# Side-chain swaps in a nanobody against DndE

The target is the bacterial DNA sulfur modification protein DndE: MIGAPVETVRVNELGKRHLSTLKRRTGIKNWNVICRWALCLSLADPSRPPVIDKGNWSNVEMSWSTFAGQYRELYALVLQARCQQDGFEGGQEVLAEQFRLHLHRGLTNLVSREETRDLKGFLGLVAS

The starting nanobody, numbered sequentially rather than by an antibody scheme, is: EVQLVESGGGLVQAGGSLRLSCVASGITFGNLFLAWYRQPPGNERDWVATIIGNLIPDADSVKGRFTVSRDNAKNTLYLQMNSLEPEDTATYYCWDGFNNIWGQGTLVTVSS

Predicted complex (target, then binder):
Amino acid sequence: MIGAPVETVRVNELGKRHLSTLKRRTGIKNWNVICRWALCLSLADPSRPPVIDKGNWSNVEMSWSTFAGQYRELYALVLQARCQQDGFEGGQEVLAEQFRLHLHRGLTNLVSREETRDLKGFLGLVAS
Amino acid sequence: EVQLVESGGGLVQAGGSLRLSCVASGITFGNLFLAWYRQPPGNERDWVATIIGNLIPDADSVKGRFTVSRDNAKNTLYLQMNSLEPEDTATYYCWDGFNNIWGQGTLVTVSS
């Protein structure tokens, strides 16, 4: 059984600014949707994610269950697979750290992409 | 206007093989996060395998028998199913994890 990499998903202040920008651009109301996209964009990038500022956590947080919705095990499994691909051994601390790095790199990459300027129009076709 | 269309299902004898296709259209992020699920008759939809970048994790029930691949030029996801068993009988669905969109499904029936 694959446990959650973190109990609580948090973003630092830079991550919060990226989330706010993405919500404004796309019209997507839920932080968890944007965070899931960010994670997956980063996992698909073969390079290793850079370090983040751990001393500046924002007030944006959610439980793992809120983050992943009905796909809680899938998101944990793909993160574990990425860690194994990158040659990381380890338990919970490694998974938690890699999750945070990928989440934050994903947010930075999403904000910088030309495609996110009209993401609302494109993704609005499938919003619940 | 994002659409997923599965094909390749059919009737096959146990021990046989099938290759399923899922053609994706209208996706801006180049099909970065796709998965196969299956729904056996009278049961819930079960995860089969995922592809995200170079990561291809799969369920233990299909490990070693099913292979996921992708042709990015054709925006097509494939599921190669070998050594099929009657328990693999299900409607197989393609899922786009970015857009949360499902295809219509393709039925695979494995006879004894």

All structures and binding changes described here are computed predictions, not experimental observations.

## Round 1: G26W, F29I and L55R

Is binding to the target preserved with G26W, F29I and L55R?

No, predicted binding is greatly reduced. Binder G26 and F29 have no stable contacts, whereas L55 lies against target R82 and Q85. An arginine there might be repelled by R82, but the variant has no reliable modelled position, so this is only an inference. The starting design remains the parent sequence.

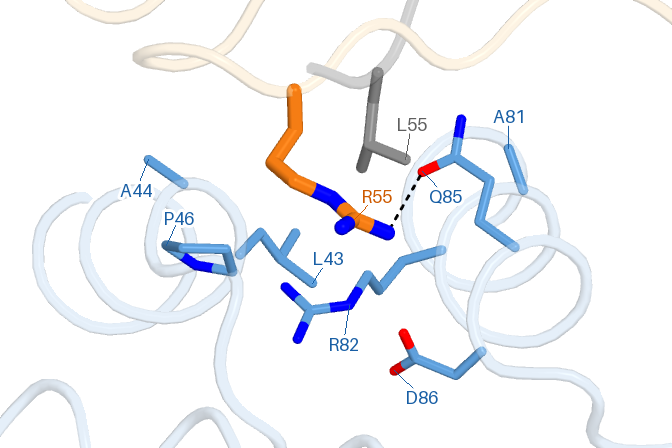
L55R is shown near target A81, R82 and Q85, with the old side chain gray, the new one orange and target residues blue. These views use one predicted model apiece and draw its polar contacts as dashes; the text goes by what most predictions agree on, which may be fewer bonds.

## Round 2: F33L, T50V and G53Q

Do F33L, T50V and G53Q undermine what the parent sequence does well?

Yes, they are predicted to undermine it badly. Binder F33 rests against target C40, L74 and Y75, while T50 grazes target L74 and V78, and G53 grazes A44. No convincing complex emerges after the swaps. Losing the aromatic ring or crowding the glycine site could be responsible.

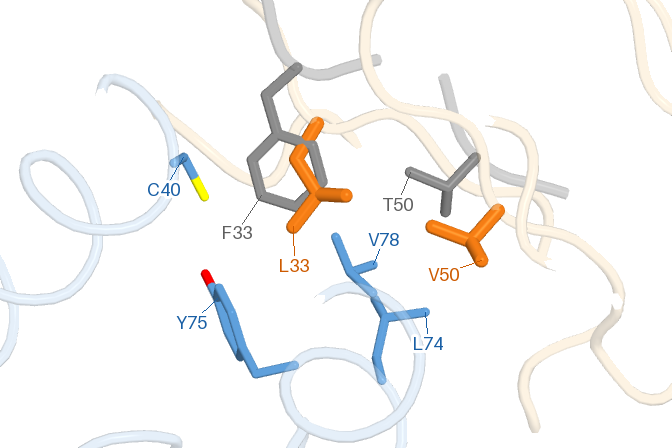
F33L and T50V appear with target C40, L74, Y75 and V78.

## Round 3: I27Q, F33V and P57A

How do I27Q, F33V and P57A affect recognition of the target?

Predicted recognition suffers. Binder V33 keeps target C40 but loses L74 and Y75, probably for lack of reach. Binder position 57 trades target L77 for V78, and position 27 stays unengaged. The nanobody shifts, bringing its T50 against target L74 and V78, while its F98 gains target V126 but loses a backbone hydrogen bond to W37.

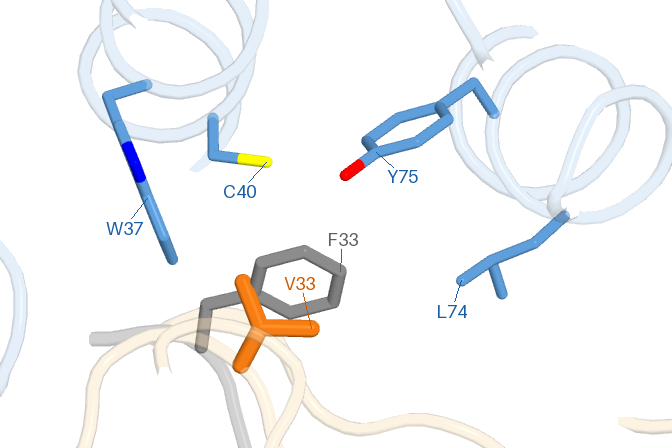
F33V appears with target W37, C40, L74 and Y75.

## Round 4: N54D, P57G and F98Y

Do N54D, P57G and F98Y do anything to binding at all?

Yes, they are expected to weaken it sharply. Beforehand, binder N54 brushes target Q85, P57 meets target L77, and F98 engages target W37. The variant cannot be placed with confidence. Glycine may loosen the backbone, and the added charge and hydroxyl may be costly to bury, but these effects cannot be separated.

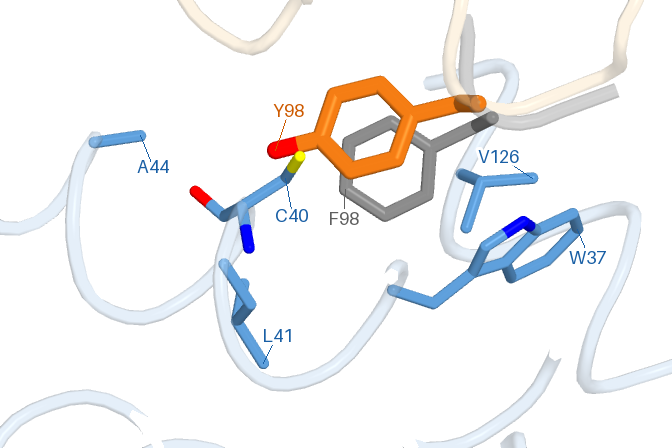
F98Y appears with target W37, C40, L41 and V126.

## Round 5: G26F, I52L and L55K

Does binding survive G26F, I52L and L55K?

No, it falls steeply in the prediction, leaving no dependable structure. In the parent sequence, I52 contacts target C40, L43 and A44, and G26 has no steady partner. Like round 1, this round combines an aromatic residue at binder position 26 with a positive charge near target R82, so either feature could be at fault.

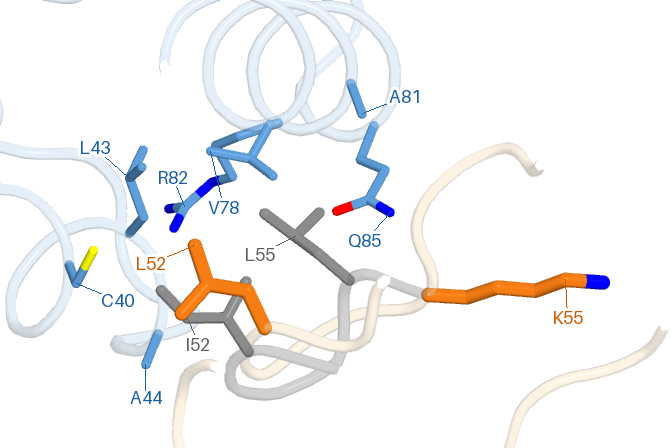
I52L and L55K appear with target C40, L43, A44, R82 and Q85.

## Round 6: L55G, P57V and F98Q

Do L55G, P57V and F98Q undercut the parent sequence?

Yes, the predicted loss is large, and no bound arrangement is trustworthy. Binder G55 has no side chain to lay against target R82 and Q85, Q98 offers target W37 a polar amide instead of a ring, and V57 replaces the proline beside target L77. Reduced nonpolar contact is a plausible cause.

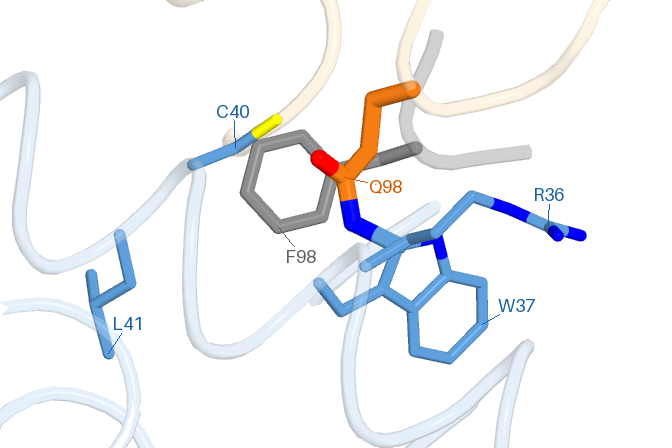
F98Q appears with target R36, W37, C40 and L41.

## Round 7: G26A and I52V

What happens to recognition with G26A and I52V?

It is predicted to decline. Binder A26 picks up target S128. The shorter binder V52 keeps target L43 and A44 and gains V78 but lets go of C40, and the backbone hydrogen bond from binder F98 to target W37 disappears. Those losses may outweigh the gains.

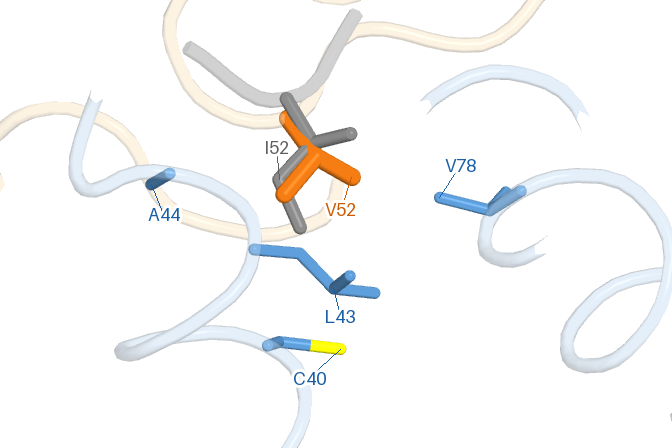
I52V appears with target C40, L43, A44 and V78.

## Round 8: I52L and N99R

Do I52L and N99R make any difference to binding?

Yes, they strengthen predicted binding. Binder L52 retains target C40, L43 and A44 and adds V78, suggesting that leucine's shape spans this nonpolar patch well. Binder N99 only skims target L123 and V126, whereas the longer R99 hydrogen-bonds to the L123 backbone. Binder F98 also gains target V126.

Either swap could supply the benefit, and both enter the parent sequence. Leucine at 52 now looks an unlikely culprit for round 5.

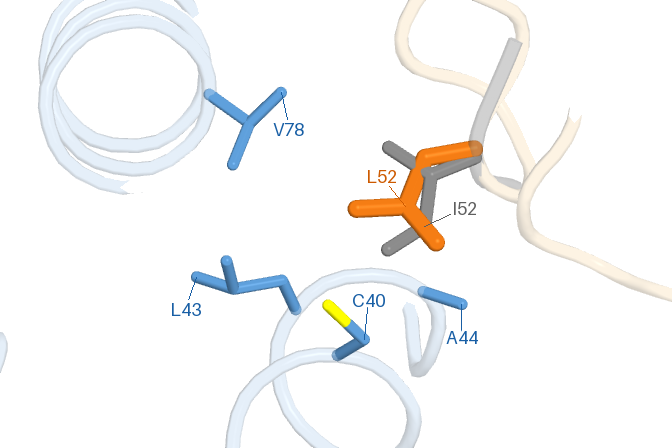
I52L appears with target C40, L43, A44 and V78.

## Round 9: T50I and G53T

Is binding preserved in the variant carrying T50I and G53T?

No, computed binding drops heavily, with no credible complex to inspect. Binder T50 lightly touches target L74 and V78, as G53 does target A44. Both swaps add bulk where room may be limited, and glycine may allow a loop shape that threonine resists.

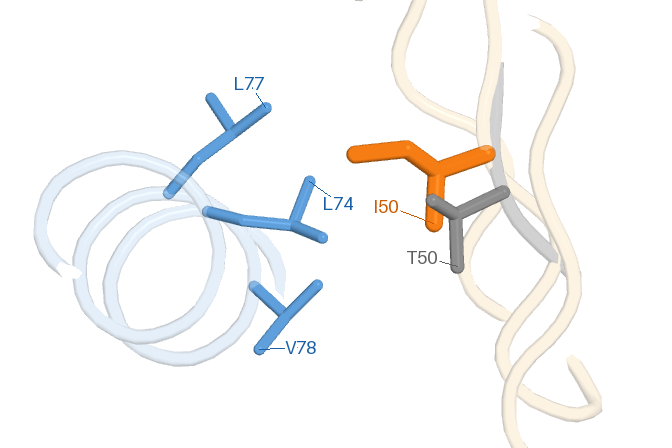
T50I appears with target L74, L77 and V78.

## Round 10: G30E, L52Y and W95M

Do G30E, L52Y and W95M erode what the parent sequence achieves?

Yes, severely, according to the prediction. Binder Y52 hydrogen-bonds to target R82 and the L43 backbone but abandons C40 and A44. Binder M95 still touches target Y71, without tryptophan's hydrogen bond to it or its contact with L74. Binder E30 finds no lasting partner.

The nanobody moves and, despite fresh contacts elsewhere, loses its hydrogen bonds to target W37 and L123. New polar bonds apparently do not repay the disrupted fit.

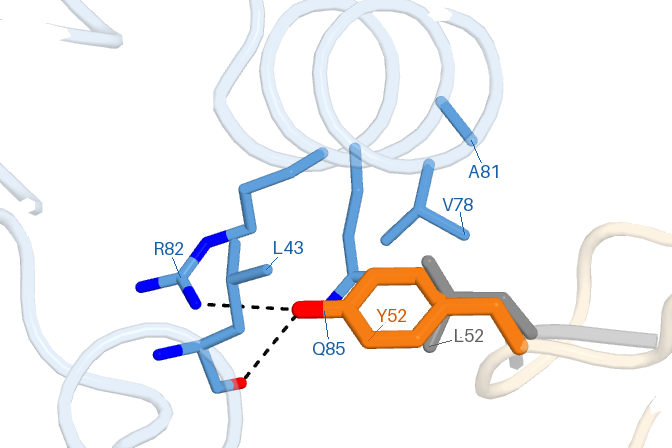
L52Y appears with target L43, V78 and R82, with the old binder overlaid on the new pose.

## Round 11: F33V, W95M and N100Y

How well is the target recognised after F33V, W95M and N100Y?

Less well, the model predicts. Binder V33 loses target Y75, and M95 again gives up target L74 and the Y71 hydrogen bond. Binder Y100 leans on target Y71, replacing asparagine's hydrogen bond there with one to the A68 backbone. Elsewhere, a hydrogen bond to target Y75 forms and the one to W37 goes. The binder's rings at 33 and 95 seem hard to replace.

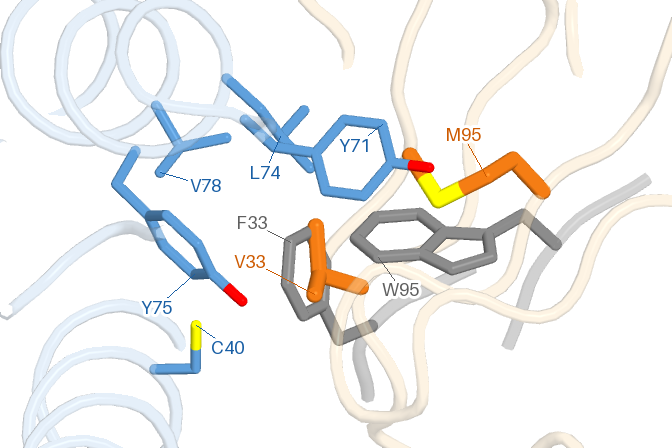
F33V and W95M appear with target C40, Y71, L74 and Y75.

## Round 12: F33V and F98L

Does pairing F33V with F98L change binding at all?

Yes, modelled binding becomes far weaker, and the nanobody's placement is uncertain. Binder F33 and F98 both touch target C40, with F33 also covering L74 and Y75, and F98 covering W37 and V126. Shrinking both together may leave that surface poorly filled.

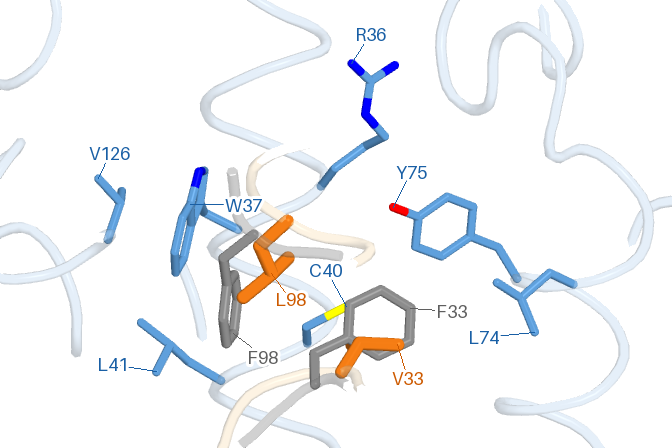
F98L and F33V appear with target W37, C40, L74 and Y75.

## Round 13: F29Y, N31D and N100V

Does binding hold up under F29Y, N31D and N100V?

Yes, it is essentially preserved in the prediction. Binder D31 forms a salt bridge with target R113, V100 touches target Y71 without the former hydrogen bond, and Y29 has no steady contact. Binder F98 loses target V126, and R99 its bond to target L123. Gains and losses seem to cancel, and the parent sequence stays unchanged.

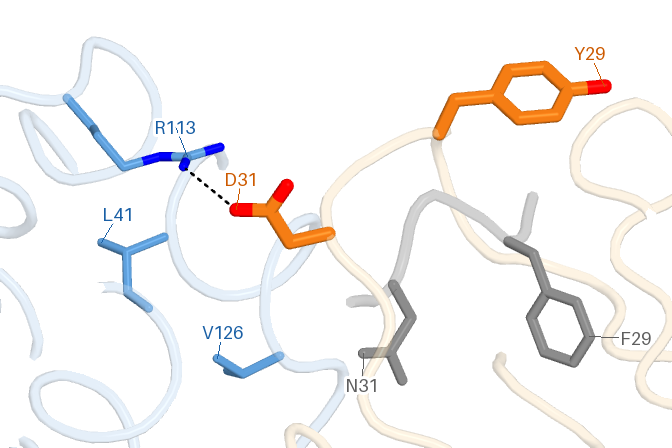
N31D and F29Y appear with target L41, R113 and V126.

## Round 14: T28V and L55I

Do T28V and L55I undermine the parent sequence?

No, they are predicted to build on it. Binder I55 keeps target R82 and exchanges Q85 for L43 and A81, nonpolar neighbours that should suit isoleucine. Binder position 28 loses its faint contact with target A127. The contacts point toward position 55, though neither swap is tested alone. Both carry forward.

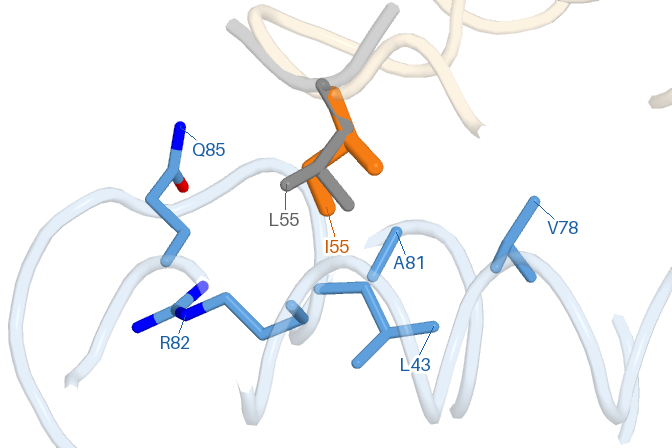
L55I appears with target L43, A81, R82 and Q85.

## Round 15: G30E, P57I and F98L

What is the effect of G30E, P57I and F98L on recognition?

Predicted recognition improves. Binder E30 reaches target V126, where glycine has no steady contact, and I57 keeps target L77 and V78 while releasing A81. Binder L98 loses the backbone hydrogen bond to target W37 but lies against R36 as well as W37 and C40. Binder N54 gains a backbone hydrogen bond to target Q85, and R99 meets target W37, although W95's bond to target Y71 is among the losses.

All three swaps join the parent sequence. G30E and F98L also feature in rounds 10 and 12, so their companions evidently matter.

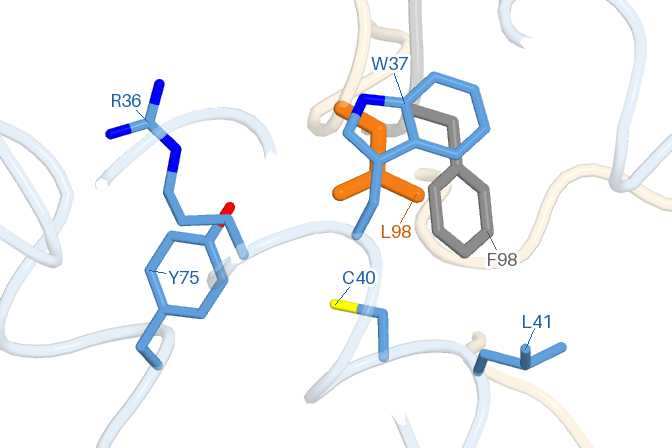
F98L appears with target R36, W37 and C40.

## Round 16: T50I and I57Y

Do T50I and I57Y have any effect on binding?

Yes, they are expected to weaken it. Binder I50 turns a light touch on target L74 into firmer contact, while Y57 keeps target L77 but loses V78. A flat ring may fit this helical surface less well than isoleucine, though position 50 could share the blame.

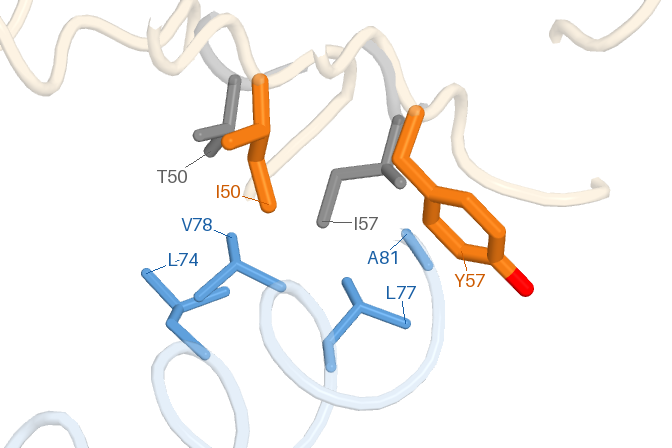
I57Y and T50I appear with target L74, L77, V78 and A81.

## Round 17: L52W and L98N

Is binding maintained with L52W and L98N?

No, it is much reduced in the model. Binder W52 keeps target C40, L43 and V78, adding Y75 and a hydrogen bond to the C40 backbone. Binder N98 keeps target W37 but loses R36 and C40, and R99's bond to target L123 breaks. Excess bulk at 52, polarity at 98, or both may explain the drop.

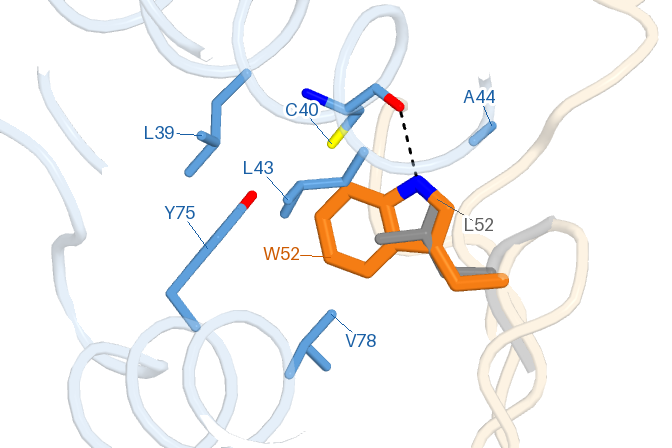
L52W appears with target C40, L43, Y75 and V78.

## Round 18: V28I and G53L

Do V28I and G53L compromise the parent sequence?

Yes, predicted binding is far poorer. Binder position 28 moves from target A127 to L125 and V126, forming a backbone hydrogen bond with G124, and binder L53 settles against target A44. These contacts do not explain the loss, although rounds 2 and 9 also replace G53 and fare badly.

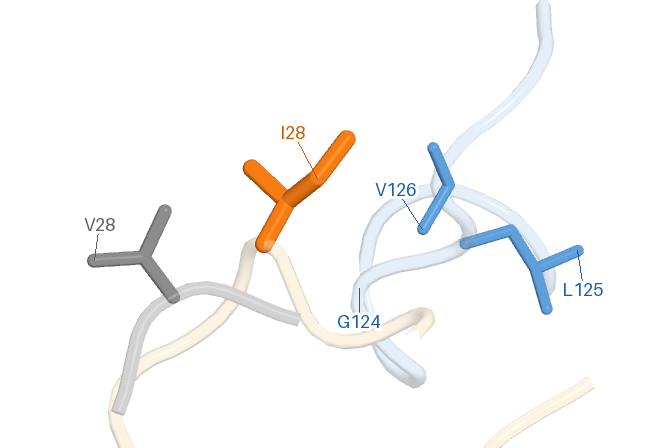
V28I appears with target G124, L125 and V126, with the old binder overlaid on the new pose.

## Round 19: N31L and N54R

How does recognition respond to N31L and N54R?

It looks essentially the same in the prediction. Binder position 31 remains unengaged. Binder R54 adds target P46 and keeps the hydrogen bond to Q85, which uses the binder's backbone and so may tolerate different side chains. Contacts with target F122 and L125 appear, but the bond to L123 is lost. Neither swap is kept.

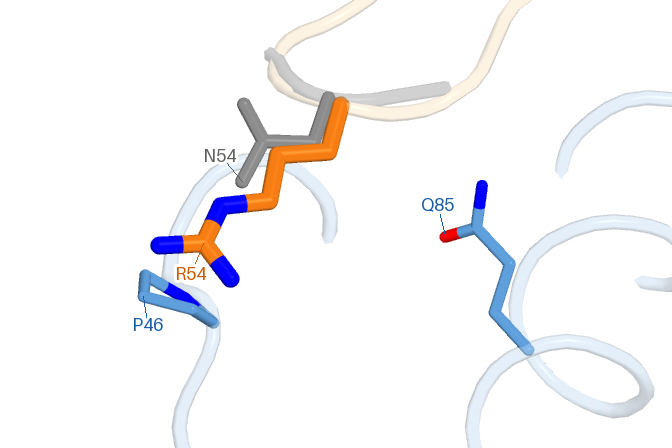
N54R appears with target P46 and Q85.

## The design with T28V, G30E, I52L, L55I, P57I, F98L and N99R

The best design comes from round 15 and is predicted to bind far better than the start: EVQLVESGGGLVQAGGSLRLSCVASGIVFENLFLAWYRQPPGNERDWVATILGNIIIDADSVKGRFTVSRDNAKNTLYLQMNSLEPEDTATYYCWDGLRNIWGQGTLVTVSS

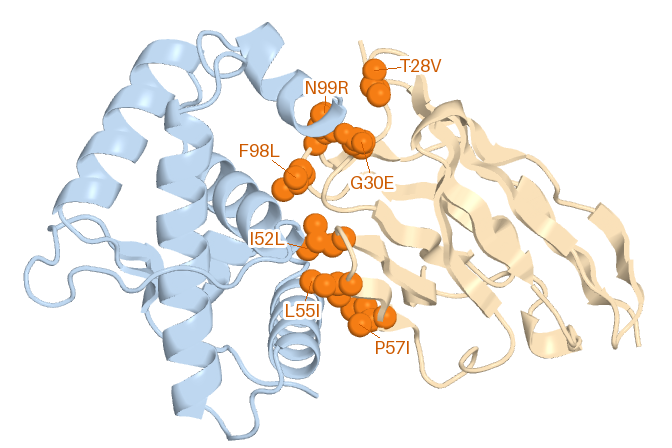
The final complex shows the target in pale blue and the binder in pale orange, with side chains that differ from the start as orange spheres.

## What DndE wants from a binder

The predictions favor a largely nonpolar face against the target's helices. Aromatic binder residues F33, W47 and W95 gather around target L74, together also covering C40, Y71, Y75 and L77. Medium-sized aliphatic side chains suit the neighbouring sites: binder L52 against target C40, L43 and V78, I55 against R82, I57 against L77 and V78, and L98 against R36, W37 and C40.

Around that core, binder R99 reaches the target L123 backbone, the backbone of binder N54 bonds to target Q85, and binder V28, E30 and L32 meet the target's end at V126 and A127.

The predictions disfavor designs that shrink binder F33 or W95, replace G53 or T50, put large rings at 52, add positive charge at 55, or place polar groups at 98. Because every swap arrives with others, these preferences are inferences. Overall, the models favor a well-fitted nonpolar core, and extra hydrogen bonds or a salt bridge do not guarantee a gain.